Fitting a two-helix minibinder to a CopY family regulator

The site on this target, a CopY family transcriptional regulator from Acidobacteriota, poses a problem of mixed chemistry. Its helices expose valines, leucines and isoleucines among charged side chains, and nearby loops offer backbone groups that need hydrogen-bond partners. A binder has to cover the oily surface without stranding the polar groups, and here a 63-residue minibinder with two helices attempts it.

Nothing here is tested at the bench: the structures and all changes in binding are a model's predictions.

The target sequence, which may be a single domain of the protein: MKRPRSLGEAEQAVMDYIWSHGPASAEECRKGLDASWPMKDSTMRTVLLRLERKGYVTHTVEGRAYLYRAAENQVSVAARAVKHIIERFCGGSAEQLLIGMVQHDVLSAKQLERLVETVRKRKRQRK

The starting binder: MSSEEEKKKLQQLALRIILRAHNIIIEYEEEGGEGDEDIIEALVVAVVAAAVLYLSAESSLNS

Structure prediction before any mutation:
């Protein structure tokens, strides 16, 4: 996968809308965002084109309009973002990151113990 | 609001925080901004805290 590209504010608003509401036409996105992030029809179409070029959305043809959908679900994109941060800023060591969080009172030792047990349960259930 | 609805909202908030903070970090990297180490550290901590929150909420929803 190529290096992630940042999103402008309008692009982030549109992605939030599509992740929250599922597939949508440009007009549905524009109407849905009109109260919080008003934009012209032409601006919305430009934002969707940029999101598609950056790999965040795809479209299908439905009737006379494009129906845009997220290329990847929000959880998967977030998981990759966390991995990128661990690799870039924690030396690839999630252990060092978690230790730092406990040392700086971001996470209690009990919360860490609960997380470890949760992960162990999930590994056992998967295989 | 039920406990289950509350946990789903927490999961959604956690995902949004992760993605927003990561996007800011990418923007700094694209602009070559090395002068904001304190801000970057705060964003890294925020991402990890949000990931922990997400996992905690997801565990409770599956029980």

Each trial is compared with the parent sequence, meaning the best design up to that point. Substitutions are always in the binder.

1. What happens with I18->N and L19->A in the first helix? The pair is predicted to impair binding severely. In the parent sequence, I18 rests on target A78 and V82, while L19 lies against target W19, Q74, V77 and A78. The variant cannot be placed with confidence. A polar amide and a lone methyl group probably cover this largely nonpolar patch poorly, though their effects cannot be separated.

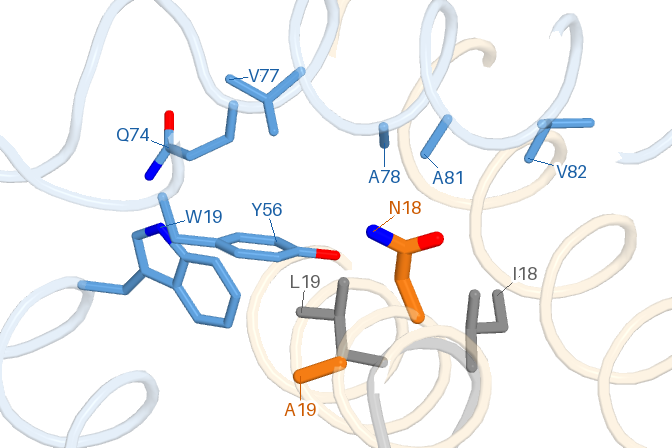
L19->A and I18->N near target W19, V77, A78 and V82, with old side chains in gray, new ones in orange and target residues in blue. Each close-up shows one of several predicted models, with close polar atoms joined by dashes; the text goes by what most predictions agree on, which may be fewer bonds.

2. How do Y54->H and L55->M fare in the second helix? They are predicted to be damaging. Y54 sits against target V75 and L55 against target L115, and neither replacement keeps a steady contact. A smaller, more polar ring and a more flexible chain may simply hold these hydrophobic partners less well.

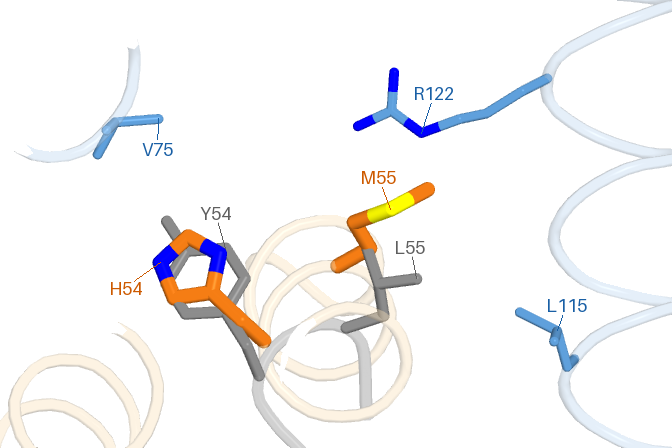
L55->M and Y54->H with target V75, L115 and R122.

3. What about L15->K with S59->P? The predicted damage is large, and no reliable pose remains. L15 normally leans on target Q74 and V75, whereas S59 only grazes target T118. Lysine brings charge to a hydrophobic contact and proline can disrupt the end of the second helix, so either could be responsible.

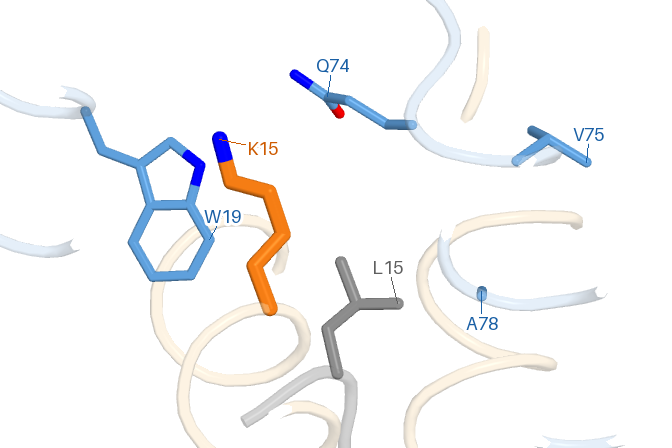
L15->K beside target W19, Q74, V75 and A78.

4. What do Q12->N and N23->D do? Together they are predicted to impair binding sharply, leaving the complex uncertain. Binder Q12 has no steady partner, but N23 lies along target S6 and L7 and hydrogen-bonds to the L7 backbone. Aspartate has nearly the same shape, yet it is charged and lacks the amide's hydrogen-bond donor. That is a plausible cause, although Q12->N may contribute.

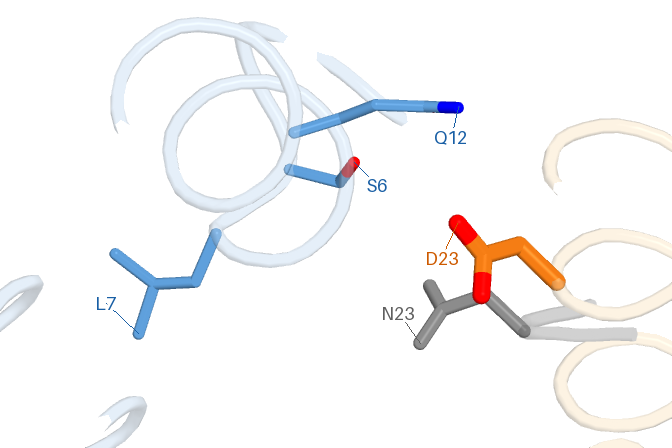
N23->D next to target S6, L7 and Q12.

5. What is the effect of I25->K alone? It is predicted to be highly damaging. I25, in the first helix, nestles against target I85 and F89, and with lysine the model finds no convincing arrangement. This single substitution accounts for the loss, probably because it puts a charge against two oily side chains with nothing to repay the cost of shedding water.

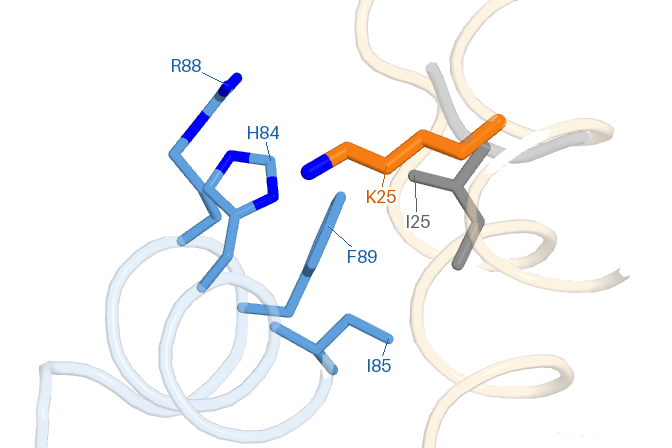
I25->K, with the variant laid onto the earlier design's pose, near target H84, I85, R88 and F89.

6. How does the binder respond to L15->E and I26->P? Predicted binding is greatly impaired, with no trustworthy pose. L15 gives up its nonpolar surface beside target Q74 and V75, and I26, which meets target P4 and S6, becomes a proline within the helix. Both charges at position 15 have now fared badly, but each came with a proline, so the case against charge there is only suggestive.

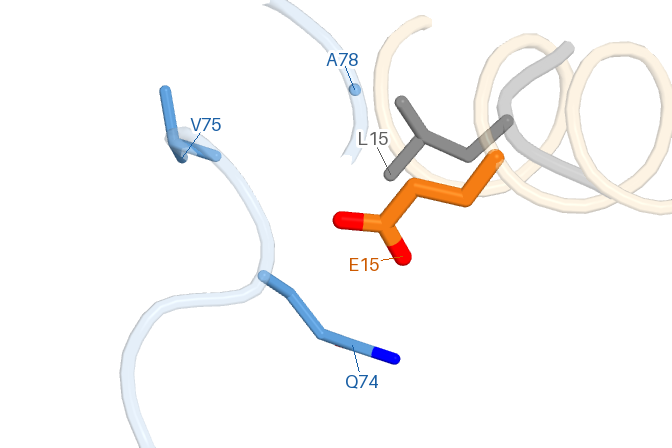
L15->E beside target Q74, V75 and A78.

7. What follows from I26->Y and E58->R? A large impairment of binding is predicted, and the binder's position becomes unclear. Tyrosine may be too bulky for the spot I26 fills against target P4 and S6. Meanwhile E58 forms a salt bridge with target R122, and arginine would turn that attraction into repulsion.

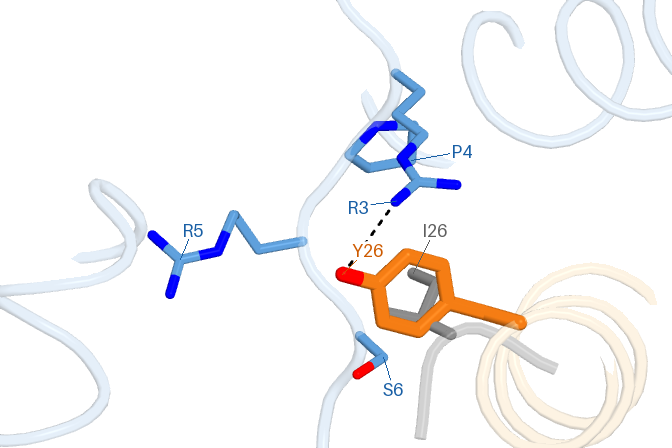
I26->Y alongside target R3, P4, R5 and S6.

8. Where do E41->R and A49->S lead? This pair is predicted to improve binding, and it becomes the parent sequence. Both lie in the second helix. Position 41 has no steady target contact before or after, and serine at 49 brushes target M101 and V106 just as alanine does. The contacts do not explain the gain.

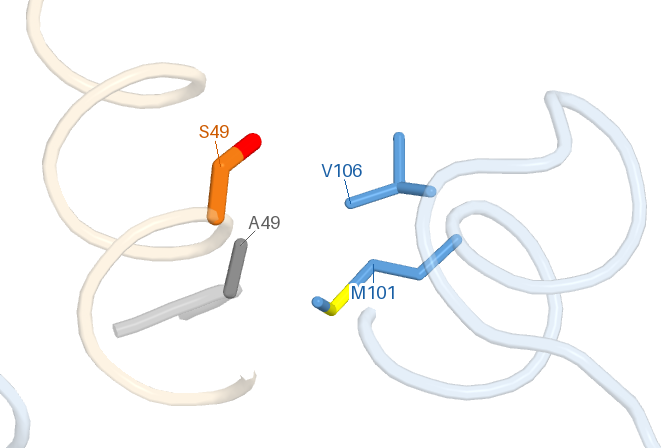
A49->S near target M101 and V106.

9. What does N62->D do at the binder's C-terminal end? It is predicted to be tolerated, with essentially no change, so the parent sequence stays. N62 has no lasting contact, and the aspartate only just reaches target R114. Opposite charges meeting so lightly, with water all around, probably contribute little.

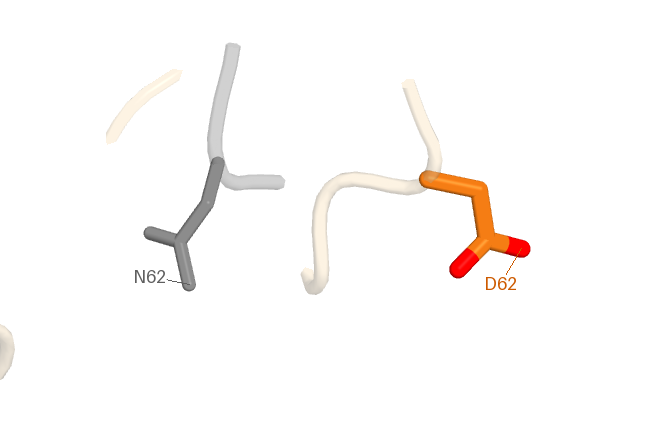
N62->D, with the old binder laid onto the new pose and no target residue close enough to be drawn.

10. How do V48->R and L61->I turn out? They are predicted to be very damaging, and the model cannot settle on a complex. V48 points from the second helix at target L97 and M101, while L61 has no steady partner. The likelier culprit is arginine, which brings a long, charged side chain into a hydrophobic contact.

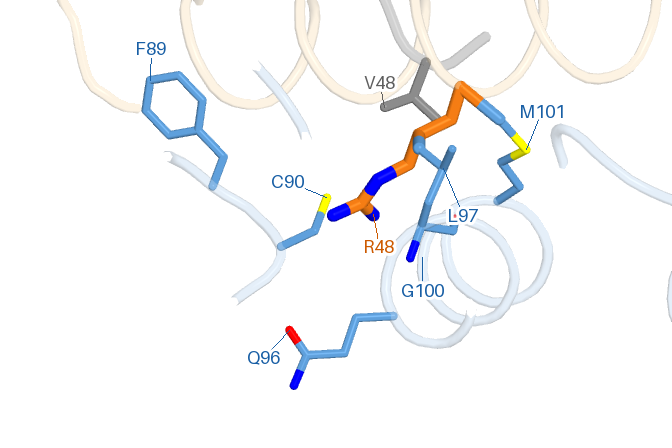
V48->R among target F89, C90, L97 and M101.

11. What comes of N23->Y with I40->L? Binding is predicted to be badly impaired, with no dependable pose. Tyrosine removes the small amide that bonds to the backbone of target L7, and leucine reshapes the contact I40 makes with target F89. Both replacements of N23 accompany large losses, which hints that its amide matters, though neither is tested alone.

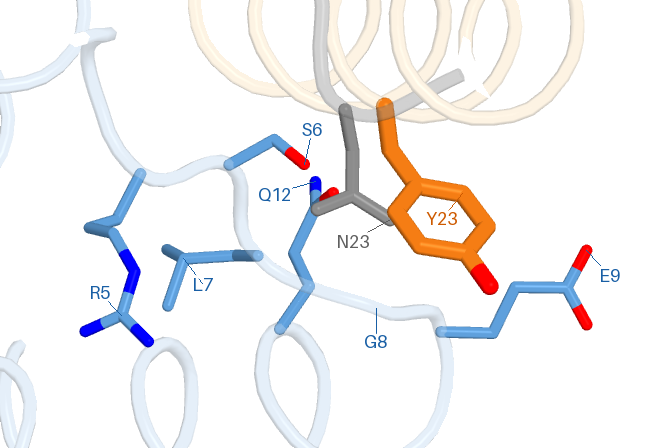
N23->Y beside target S6, L7, G8 and E9.

12. What about V48->L together with S59->A? The combination is predicted to be advantageous and is carried forward. Leucine keeps valine's contacts with target L97 and M101 and also reaches target I85. Position 59 goes from no steady contact to skimming target T118, while binder R20 stops resting on target Q12. Set beside trial 10, this suggests that position 48 accepts extra size if it is nonpolar, although alanine's preference for helices may also help.

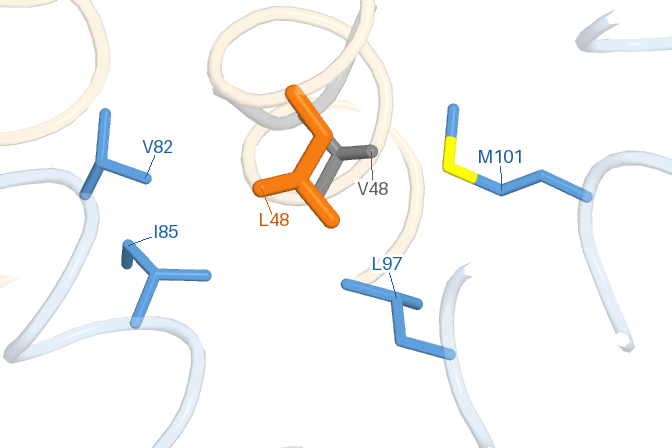
V48->L with target V82, I85, L97 and M101.

13. How does E30->Y change things? It is predicted to be tolerated without clear gain, and is not kept. E30, in the first helix, hydrogen-bonds to both the side chain and backbone of target S6. Tyrosine instead lies against target R3 and bonds to target H84. Binder E31 takes over the S6 bonds and binder E29 gains contact with target F89, so the neighbors appear to compensate.

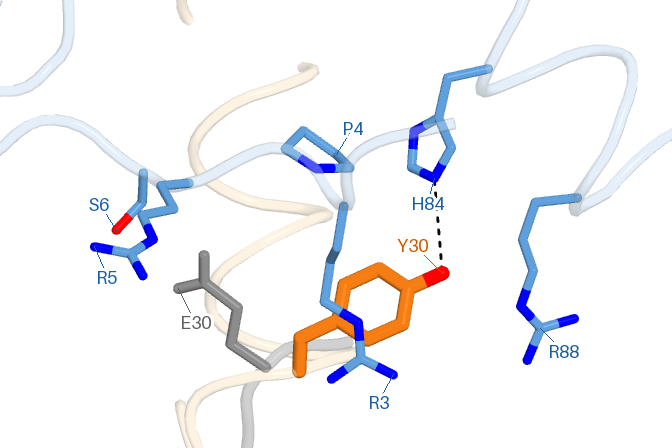
E30->Y near target R3, S6, H84 and R88.

14. What is the result of R16->Q and V47->R? The two are predicted to impair binding heavily, and no confident placement emerges. Glutamine cannot keep the salt bridge from binder R16 to target D16. Arginine at 47 puts charge where valine fits against target V82 and I85. Either change could be costly.

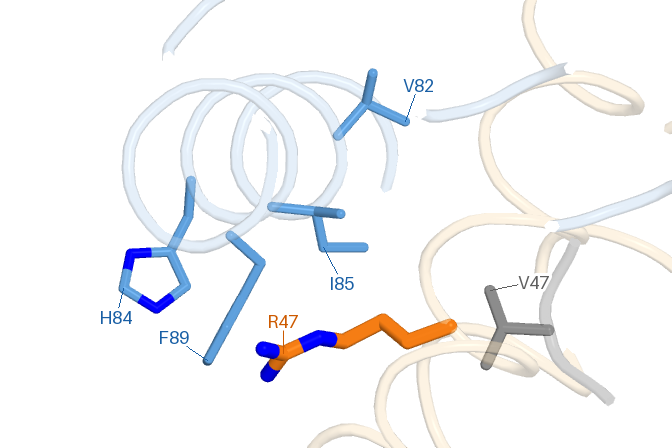
V47->R among target V82, H84, I85 and F89.

15. What does I26->L do by itself? It is predicted to improve binding and joins the parent sequence. Isoleucine touches target P4, R5 and S6, whereas leucine keeps only P4 and S6, so added contact is not the explanation. Leucine branches farther from the backbone and may sit more comfortably in the helix, without proline's disruption or tyrosine's bulk.

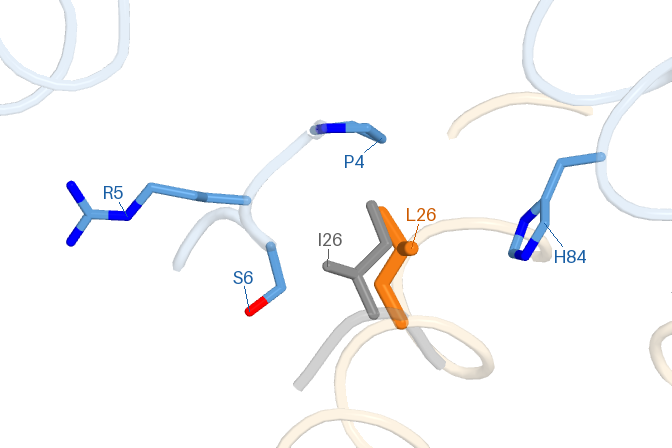
I26->L beside target P4, R5, S6 and H84.

16. How do V45->M and S56->L perform in the second helix? They are predicted to be damaging, and the parent sequence stands. Position 45 loses its faint contact with target M101, while position 56, previously without a steady partner, now meets target Q111 and L115. Binder Y54 and L55 gain contacts with target V75 and L115, but binder L13 and I17 leave target A109, and I17 also leaves L112. The new packing may come at the expense of the old.

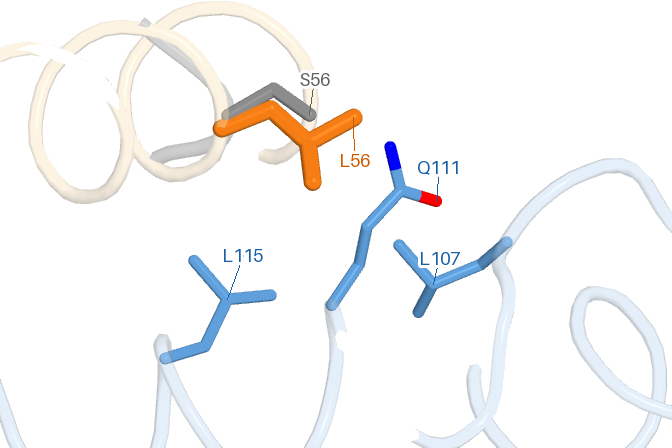
S56->L, with the old binder laid onto the new pose, near target L107, Q111 and L115.

17. What happens with I17->T and A57->V? The pair is predicted to be tolerated, roughly matching the parent sequence without replacing it. Threonine loses I17's contacts with target A109, L112 and E113, and position 57 has no steady partner either way. Binder L13, I24 and E27 also lose contact with target A109, R120 and K123, respectively, while binder E58 gains a salt bridge to target R122. That bridge may offset the losses, or they may matter little.

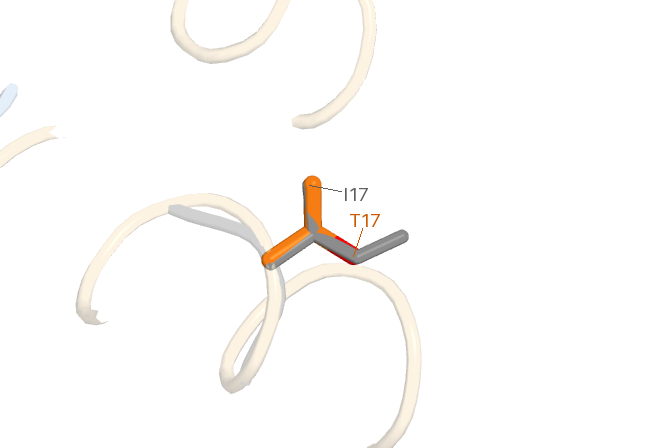
I17->T, with the old binder laid onto the new pose and no target residue close enough to be drawn.

18. What do I24->R and E27->R bring to the first helix? The model predicts impaired binding. I24 lies on target V119 and R120, and its replacement holds no steady contact. Position 27 trades a salt bridge with target K123 for contact with target S6. Binder L13 and I17 again lose partners, while binder R20, V52 and L55 gain some. Two added positive charges probably suit the target's R120 and K123 poorly.

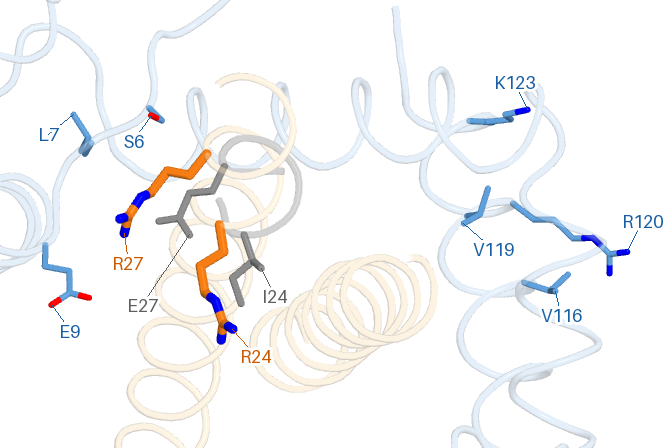
E27->R and I24->R with target S6, V119, R120 and K123.

19. What about I25->M with A42->Y? This pair is predicted to be severely damaging. Methionine keeps target I85 but exchanges F89 for H84 and R88. Tyrosine loses A42's contact with target L115, perhaps because its ring does not fit. Binder V52 and E58 gain contacts, and binder L13 and I17 lose theirs, as they do even in the neutral trial 17. Losing F89 echoes the sensitivity of position 25 in trial 5, but the tyrosine could equally be responsible.

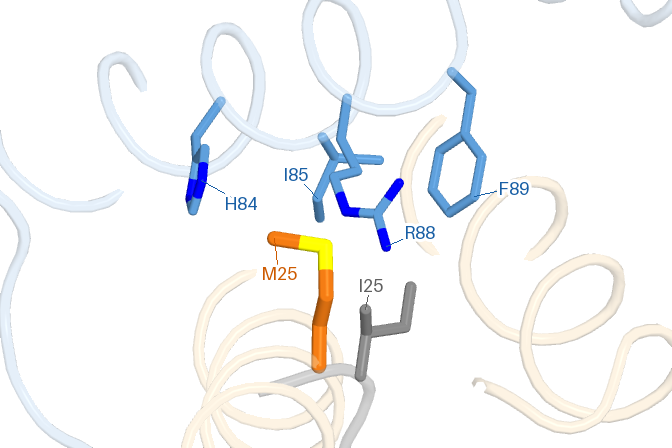
I25->M beside target H84, I85, R88 and F89.

The best design overall is the one from trial 15, carrying I26->L, E41->R, V48->L, A49->S and S59->A. It is predicted to bind far better than the starting design, with a confidently modelled interface.

Its sequence: MSSEEEKKKLQQLALRIILRAHNIILEYEEEGGEGDEDIIRALVVAVLSAAVLYLSAEASLNS

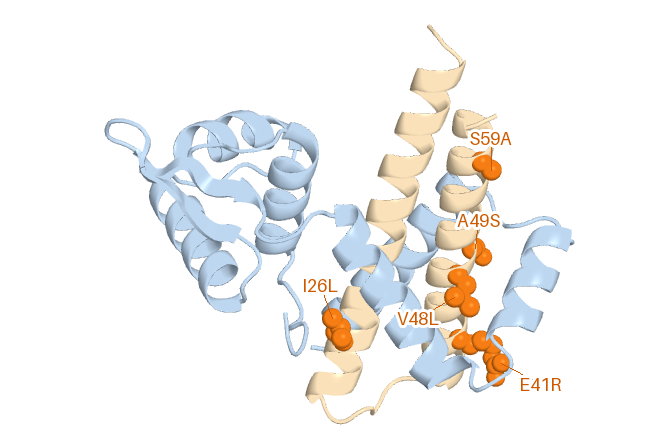
The whole final complex, with the target in pale blue, the binder in pale orange and side chains that differ from the start as orange spheres.

For this target, the predictions favor a continuous hydrophobic face. Binder L15, I18 and L19 cover the patch around target W19, V75, A78 and V82. Binder I25, I40, V44 and V47 cover target V82, I85 and F89, and L48 meets target L97 and M101. Medium-sized aliphatic side chains suit these positions, and leucine is preferred to isoleucine at 26. The clearest evidence is at 25 and 26, where single substitutions change the outcome.

Around that face, the predictions favor keeping the polar matches: an amide at binder 23 for the target L7 backbone, a positive charge at binder 16 for target D16, and a negative one at binder 27 for target K123. Positions 17, 30 and 62 appear more forgiving. The modelled losses advise against charge on the hydrophobic face, proline in the helices, tyrosine at 23, 26 or 42, and arginine facing the target's basic residues, though most of these warnings come from paired substitutions.